Q: What surface does the binder cover on its target, the RNA polymerase subunit sigma-70?

A: A helical face where phenylalanines, leucine and alanines lie beside charged residues, many of them acidic. The minibinder meets it with its first and third helices. All structures and outcomes here are computed, and none has been checked by experiment.

Q: The target sequence, possibly a single domain of the protein, is MTDRDDIQMLQRSVTQPTAFDALFVRHHAAIRRYLAARTRDLAVAEDLAAETFLRAFAARATFRDQGHGVRAWLFQIATNLLRDHARSSARRTRDPSLDLSQGGDAAPPALPTDPALEAVLRQLPHEQLEALLLHAWADLTYQEIATVLDVRVGTVRSRLHRARAHLTRALAAPEHVHPTSTPQRSSS

The starting binder is MEEELIKKLKRLIKRLMKRYGPRPFSSGFYDEIESLYRETRREINNPYLASFRVLIRFYEEIKKR

Here is the predicted structure of the unmutated complex.
């Protein structure tokens, strides 16, 4: 499906609200998956996914076609909600002994994925994880990710490079099979 | 399965009502949400989409105030 189809459906939804159904059906699973991986809590992710689409619906008349497409816009809303959610949680948990770094490892698996991959993804810093998921799961370009995250494209490139290097090291660790695993990028 | 989705829908609508200046809930408010969801499900075979339609309906009602 093309970005133009999404924009047309969104524009139609201003006068025909049920046209928005197609955007929900097309993007809901990807948004929920992204939020689940970021929050590590499926119930929270489903709440944030519903809020994402509610905010998109409420703002549908104000969307401007600036070359980014509806998918990038939806992920921008979702990412902003994640940041608001994290800020609210940190504010309620004003205890200096907050040790989320030791993180309740008892959290259920966020996604039906390879358990080894899921464990490695849990180790990424949150900025690297979000850039990786926006690229790999949301299928956003580097420029779209830069817009969603409000950073420069060079920052996106750097975060993705570090995330991929981490994955390469973490997933290549059998006993004696990897004398050297230097990632090779033929051109930038 | 759908019972869990209806519980989530009720929670989301309650949060929406709190955000936009809620009215006191009547004792039948949650029955109204469930009834609308089941009505919508007769026409929409996707439970997530049906839940979203009910959520939008309550958002539009609250916004009119």
């Amino acid at each position: 499906m093309t970005d133009r189809d999404d924009i047309q459906m969104l524009q139609r939804s201003v006068t025909q609200p049920t046209a928005f159904d197609a955007l929900f059906v097309r993007h809901h699973a990807a948004i929920r998956r992204y939020l689940a991986a970021r929050t590590r809590d499926l119930a929270v992710a489903e709440d944030l996914a519903a809020e994402t689409f509610l905010r998109a619906f409420a703002a549908r008349a104000t969307f401007r076609d600036q070359g980014h497409g509806v998918r990038a816009w939806l992920f921008q809303i979702a990412t902003n909600l994640l940041r608001d959610h994290a800020r609210s949680s940190a504010r309620r948990t004003r205890d200096p002994s907050l040790d989320l770094s030791q993180g309740g490892d008892a959290a259920p698996p966020a996604l039906p994925t390879d358990p080894a991959l899921e464990a490695v993804l849990r180790q990424l810093p949150h900025e690297q994880l979000e850039a990786l998921l926006l690229h790999a799961w949301a299928d956003l370009t580097y420029q779209e990710i830069a817009t969603v995250l409000d950073v420069r494209v060079g920052t996106v490139r750097s975060r993705l490079h570090r995330a991929r290097a981490h994955l390469t090291r973490a997933l290549a660790a059998p006993e004696h099979v990897h004398p050297t695993s230097t990632p090779q990028r033929s051109s930038s | 399965m759908e019972e869990e989705l209806i519980k989530k829908l009720k929670r989301l609508i309650k949060r929406l009502m709190k955000r936009y200046g809620p009215r006191p809930f009547s004792s039948g408010f949650y029955d109204e949400i469930e009834s609308l969801y089941r009505e919508t499900r007769r026409e929409i075979n996707n439970p997530y989409l049906a839940s979203f339609r009910v959520l939008i309906r309550f958002y539009e009602e609250i916004k009119k105030r």

Each round mutates the baseline, the best binder so far. What happens with E4R, in helix 1, where Glu4 has no lasting contact with the target?

A: It is predicted to stabilize the complex. Arg4 forms a salt bridge with the target's Glu46, so the likely benefit is a long, positive side chain replacing a negative one near an acidic patch. E4R enters the baseline.

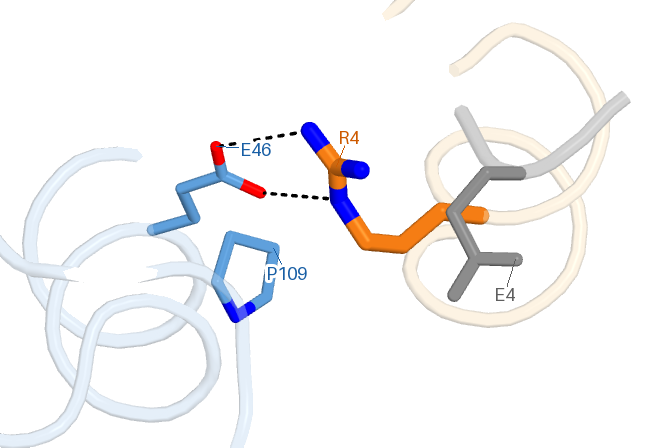
E4R is shown with target Glu46 and Pro109; in all close-ups the old side chain is gray, the new one orange and the target's residues blue. In every panel, a dashed line is a polar contact in that particular model; the discussion ignores those that don't recur across predictions.

Q: In helix 3, Ile56 rests against the target's Leu54 and Phe57. What does I56V do?

A: The modelled interaction stays about as strong. Valine, one carbon smaller, keeps Phe57 and lets go of Leu54, which suggests that the extra reach matters little. The baseline retains isoleucine.

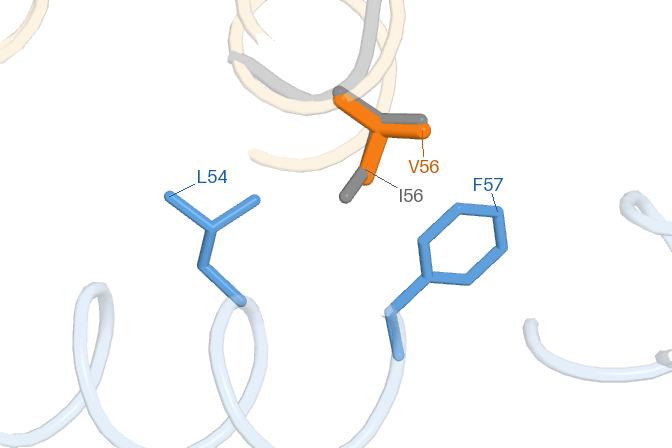
I56V is shown with target Leu54 and Phe57.

Q: And L5W? Leu5, in helix 1, only grazes the target's Glu46.

A: That is predicted to be harmless, though no help, and is not kept. Tryptophan finds no lasting contact with the target, so its large ring apparently adds nothing to the interface.

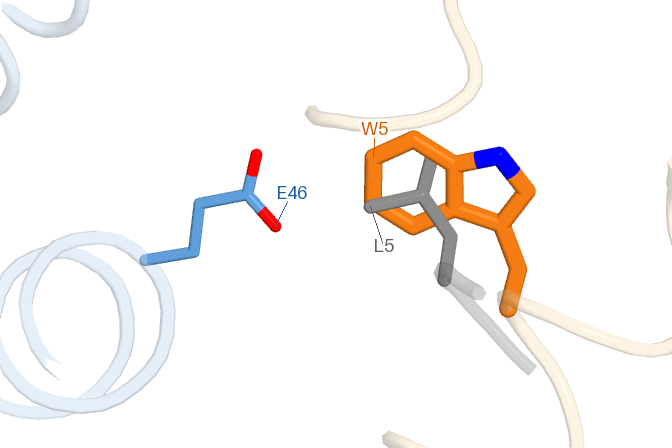
L5W is shown with target Glu46.

Q: Leu49 in helix 3 lies against the target's Asp21 and Phe24. How does L49V fare?

A: It is predicted to impair binding severely, so leucine stays. Valine still meets Phe24 but no longer Asp21. Being shorter and branched near the backbone, it probably fills this space poorly, and it also suits helices less well.

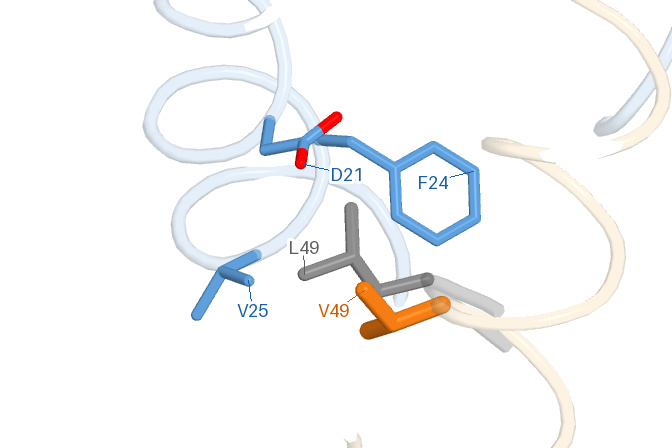
L49V is shown with target Asp21, Phe24 and Val25.

Q: What about R53Y, replacing the helix 3 arginine that forms a salt bridge with the target's Asp21?

A: The modelled interaction gets much weaker, and the mutation is dropped. Tyrosine touches Asp21 and hydrogen-bonds to it, while the binder's Arg15 gains a salt bridge with target Glu51. Those contacts don't explain so large a loss; perhaps a rigid ring fits badly where a flexible chain lay.

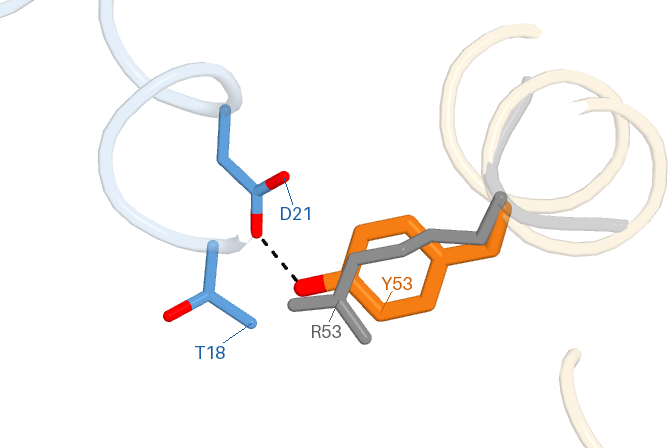
R53Y is shown with target Thr18 and Asp21.

Q: Phe52, also in helix 3, nestles among the target's Phe20, Phe24 and Phe53. What comes of F52V?

A: It is predicted to destabilize the complex greatly. Valine touches the target's Phe24 and Ala50 but loses Phe20 and Phe53, probably leaving a gap in the aromatic cluster. The binder keeps its phenylalanine.

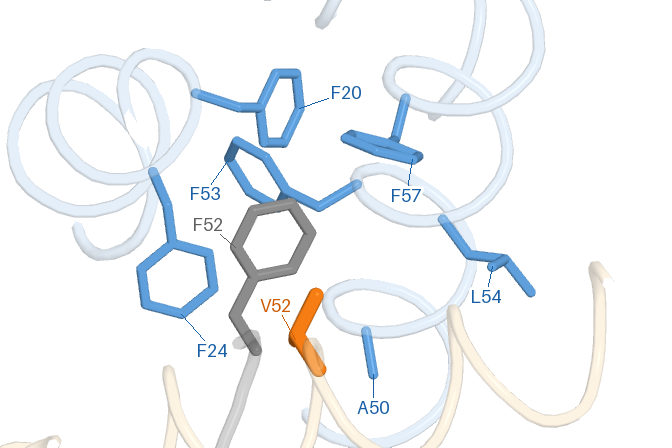
F52V is shown with target Phe20, Phe24, Ala50, Phe53, Leu54 and Phe57.

Q: Take K8H+Y59P. Lys8 in helix 1 lies along the target's Glu46 and Asp47, and Tyr59 in helix 3 covers its Leu54 and Ala58.

A: The pair is predicted to diminish binding and is set aside. His8 hydrogen-bonds to Asp47, while Pro59 has no lasting target contact. The binder's Phe52 gains target Phe57, and its Leu16 loses Leu54. Proline removes a broad ring and tends to disrupt helices, a plausible cause, but the two effects can't be separated.

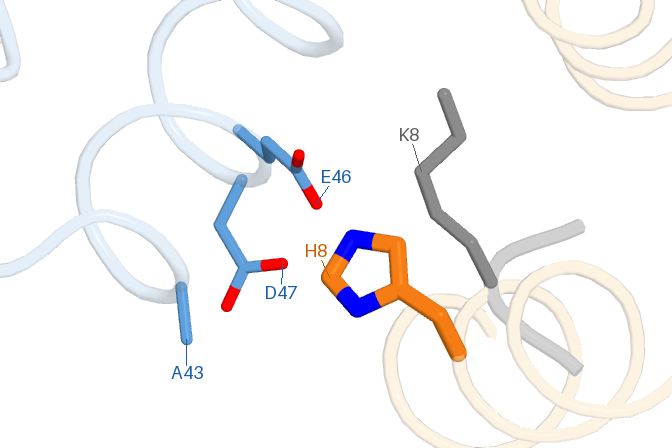
K8H is shown with target Ala43, Glu46 and Asp47.

Q: How about L16V+L49F? Leu16 in helix 1 touches the target's Leu54, and Leu49 touches its Asp21 and Phe24.

A: Together they are predicted to be harmful, and neither is kept. Val16 still meets Leu54, and Phe49 adds target Val25 to the old contacts. The binder's Leu12 gains Ala50 and its Arg15 bridges to Glu51, but its Leu55 loses Leu54. The hydrophobic surfaces may mesh less well, though neither mutation can be singled out.

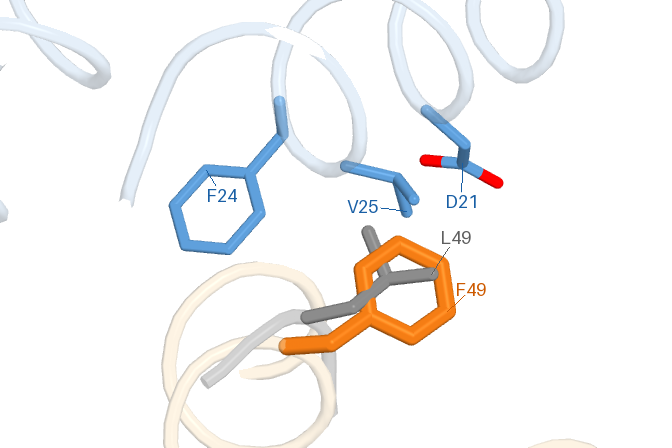
L49F is shown with target Asp21, Phe24 and Val25.

Q: What does K8L do, given that Lys8 lies against the target's Glu46 and Asp47?

A: The modelled interaction gets stronger, and K8L joins the baseline. Leucine touches the same residues, and the binder's Arg15 adds a salt bridge with target Glu51. Lysine had no salt bridge in the preceding baseline, so a helix-friendly hydrocarbon may cover the stems of these acidic side chains at less cost than a charged group.

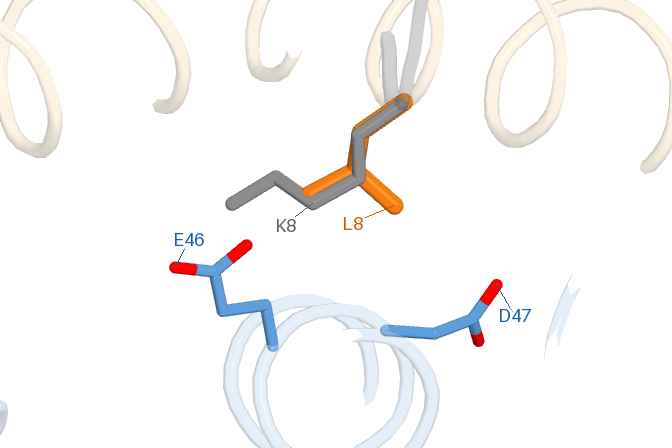
K8L is shown with target Glu46 and Asp47.

Q: Now R11K+R15L, in helix 1. Arg11 bridges to the target's Asp47 and touches its Leu100; Arg15 bridges to Asp47 and Glu51.

A: A large drop in binding is predicted, so both arginines stay. Lys11 preserves the Asp47 bridge, whereas Leu15 has no lasting contact. Helix 3 gains contacts with target Ala50 and Leu54 and loses some with Asp21 and Phe57. Losing Arg15's charge pairing is the likelier cause, although this round alone can't establish that.

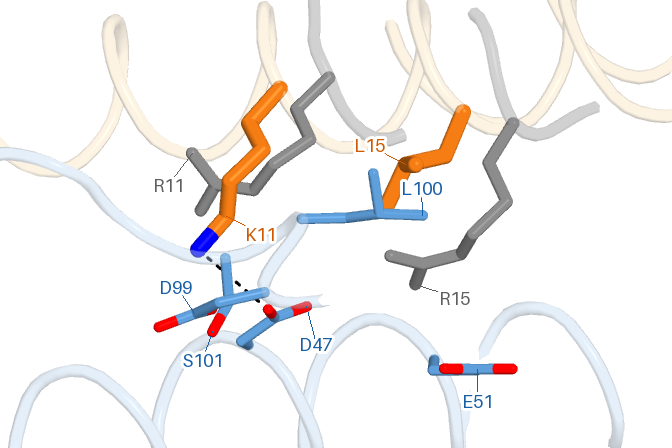
R11K+R15L is shown with target Asp47, Glu51, Asp99, Leu100 and Ser101.

Q: What happens with L49H, at the leucine resting on the target's Asp21 and Phe24?

A: Predicted binding hardly moves, and the baseline stands. Histidine keeps both contacts, adds target Val25 and hydrogen-bonds to Asp21. Set beside valine, it suggests that reach matters more here than being strictly hydrophobic.

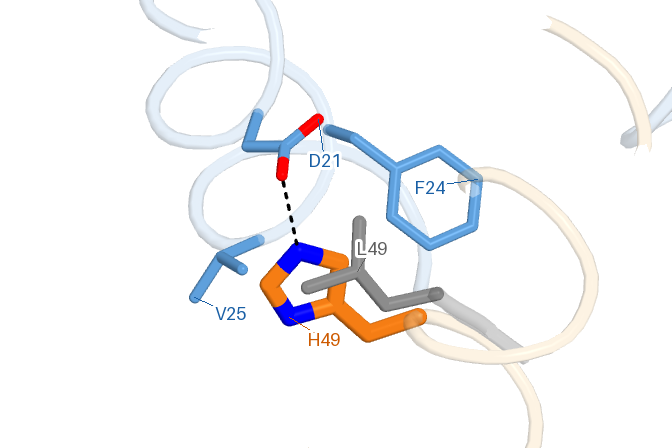
L49H is shown with target Asp21, Phe24 and Val25.

Q: And R53Q? Arg53 currently lies against the target's Asp21 and forms a salt bridge with it.

A: This is predicted to be harmless, without earning a place in the baseline. Glutamine hydrogen-bonds to Asp21. The charge therefore seems dispensable, and tyrosine's trouble was more likely its shape, although it was tried on an earlier baseline.

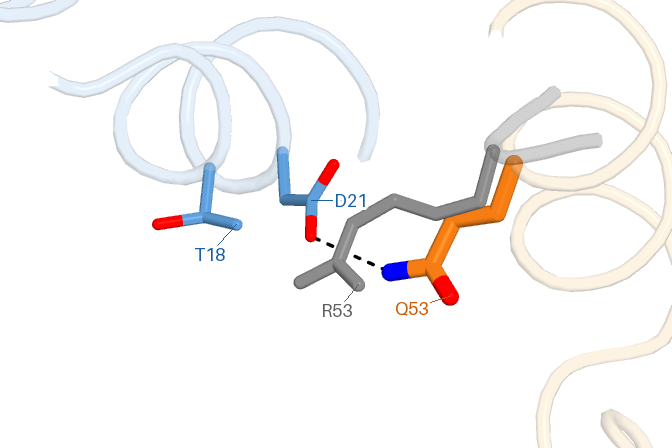
R53Q is shown with target Thr18 and Asp21.

Q: Consider L5I+F29L. Leu5 just brushes the target's Glu46, and Phe29, in helix 2, has no lasting contact with the target.

A: They are predicted to boost binding, and both are carried forward. Neither new residue holds a target contact, and the binder's Arg53 lies less closely against Asp21, so the contacts don't explain the gain. The binder's own packing may change, but neither mutation can be credited alone.

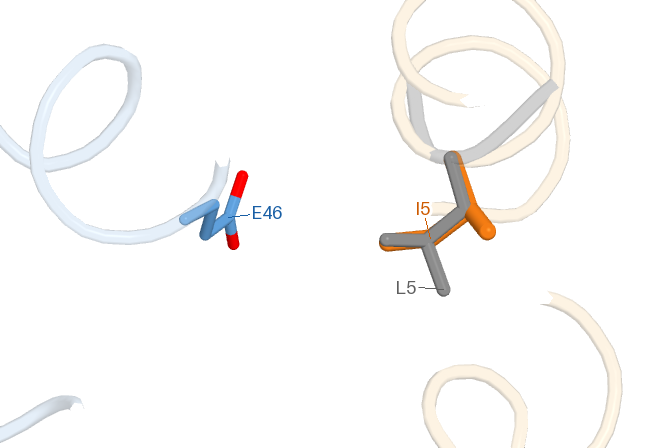
L5I is shown with target Glu46.

Q: What of I56N+Y59H? Ile56 sits on the target's Phe57, and Tyr59 spans its Leu54, Phe57 and Ala58.

A: The pair is predicted to destabilize the complex badly and is discarded. The binder shifts position: Asn56 meets target Pro17 and Phe57 and hydrogen-bonds to Arg60, while His59 only skims Ala58. In helix 1, Arg4 gains Asp47, Leu8 moves from Glu46 and Asp47 to Ala50, and Arg11 loses its bridge. Together, the more polar side chains probably grip this hydrophobic patch too loosely.

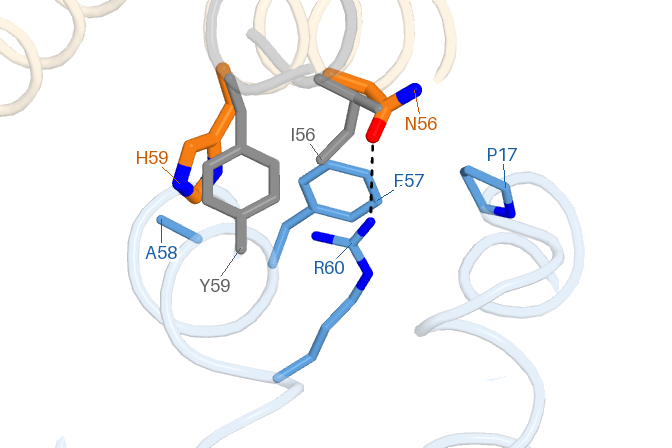
I56N+Y59H is shown with target Pro17, Phe57, Ala58 and Arg60, with the old binder laid onto the new pose.

Q: How does R11K fare by itself, where Arg11 bridges to the target's Asp47?

A: The modelled interaction is essentially unchanged, and arginine stays. Lysine makes the same salt bridge. That points to R15L as the main source of the earlier pair's loss, though the baseline has changed a little since.

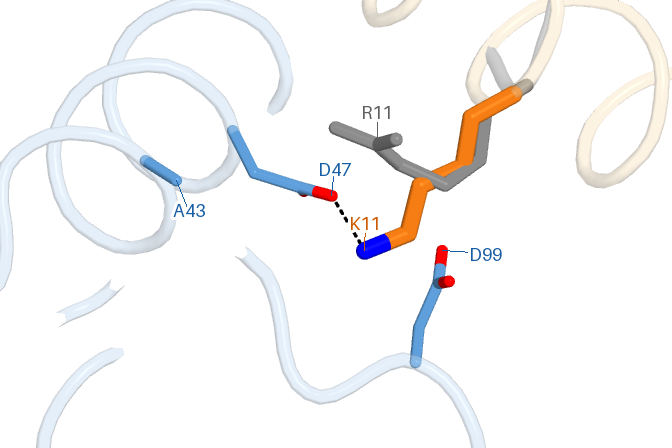
R11K is shown with target Ala43, Asp47 and Asp99.

Q: And R11I, at that same partner of the target's Asp47?

A: It too is predicted to be neutral and is not adopted. Isoleucine gives up the bridge and lightly touches target Ser97 and Leu100, while the binder's Glu60 gains a salt bridge with target Arg60. Either that compensates, or position 11 contributes little.

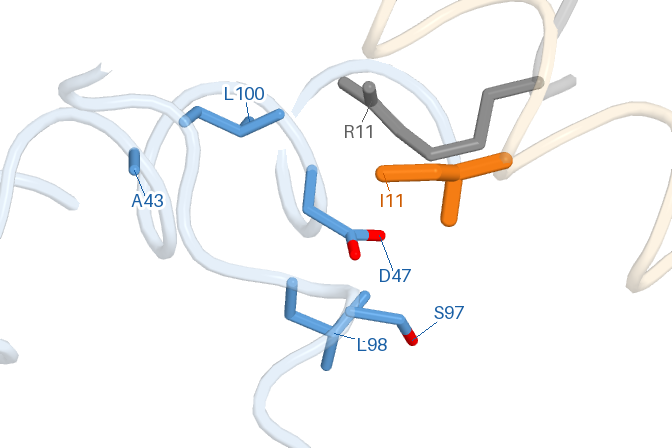
R11I is shown with target Ala43, Asp47, Ser97, Leu98 and Leu100.

Q: What about L16D+F52L? Leu16 now only grazes the target's Leu54, while Phe52 sits among its Phe20, Phe24 and Phe53.

A: These are predicted to be very harmful, leaving the baseline as it is. Asp16 has no lasting contact; Leu52 keeps the aromatic neighbors and adds Leu54. The binder's Leu12 loses target Ala50, Arg15 loses its Asp47 bridge, and Leu55 loses Leu54. A negative charge beside hydrophobic and acidic residues could be responsible, as could the missing ring, or both.

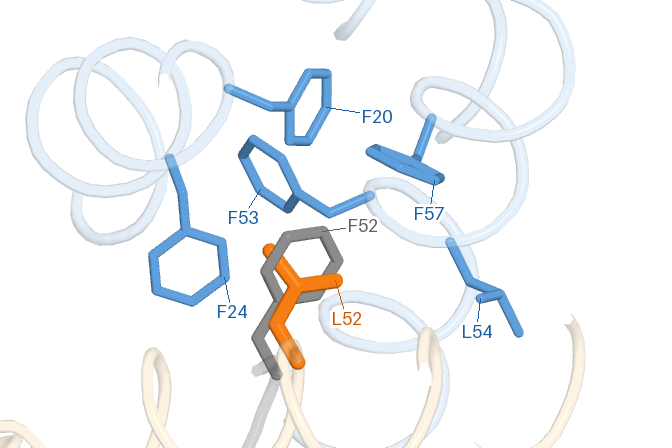
F52L is shown with target Phe20, Phe24, Phe53, Leu54 and Phe57.

Q: Tyr48 in helix 3 touches the target's Phe24, His28, Arg32 and Glu46, and hydrogen-bonds to Glu46. What does Y48V do?

A: It is predicted to diminish binding sharply, so tyrosine stays. Valine reaches only Phe24 and His28, and the binder's Arg15 loses its bridge with target Glu51. Tyrosine's long ring and hydroxyl seem to link the aromatic patch to its charged rim in a way valine cannot.

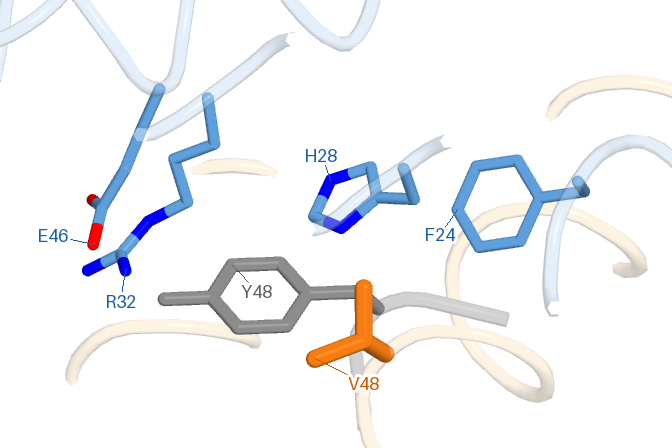
Y48V is shown with target Phe24, His28, Arg32 and Glu46.

Q: Which design is best overall?

A: The one carrying E4R+L5I+K8L+F29L, which has a confidently modelled interface and is predicted to bind far better than the start. Its sequence is MEERIIKLLKRLIKRLMKRYGPRPFSSGLYDEIESLYRETRREINNPYLASFRVLIRFYEEIKKR

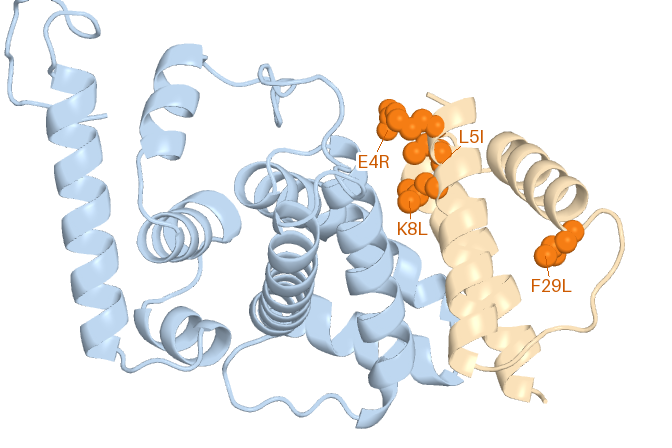
The whole final complex is shown with the target pale blue, the binder pale orange and the side chains that differ from the start as orange spheres.

Q: So what does this target want from a binder?

A: The predictions favor large side chains on helix 3 against the target's aromatic patch: Tyr48 stretching from Phe24 to Glu46, and Phe52 among Phe20, Phe24 and Phe53. Binder position 49 wants the reach of leucine or histidine, and position 53 a flexible polar partner for Asp21, such as arginine or glutamine. Leu55, Ile56 or Val56, and Tyr59 cover the target's Leu54 and Phe57, though Leu55 is never varied and Tyr59 only in pairs.

On helix 1, they favor arginine at positions 4 and 15, facing the target's acidic Glu46, Asp47 and Glu51, with leucine at position 8. Position 11 is tolerant, so not every salt bridge counts equally. Ile5 and Leu29 are favored together, for unclear reasons.

The predictions argue against valine at binder positions 48, 49 or 52 and tyrosine at 53. With less certainty, because these come from paired mutations, they also argue against removing the charge at 15, adding an acid at 16, placing proline at 59, or making 56 and 59 more polar together.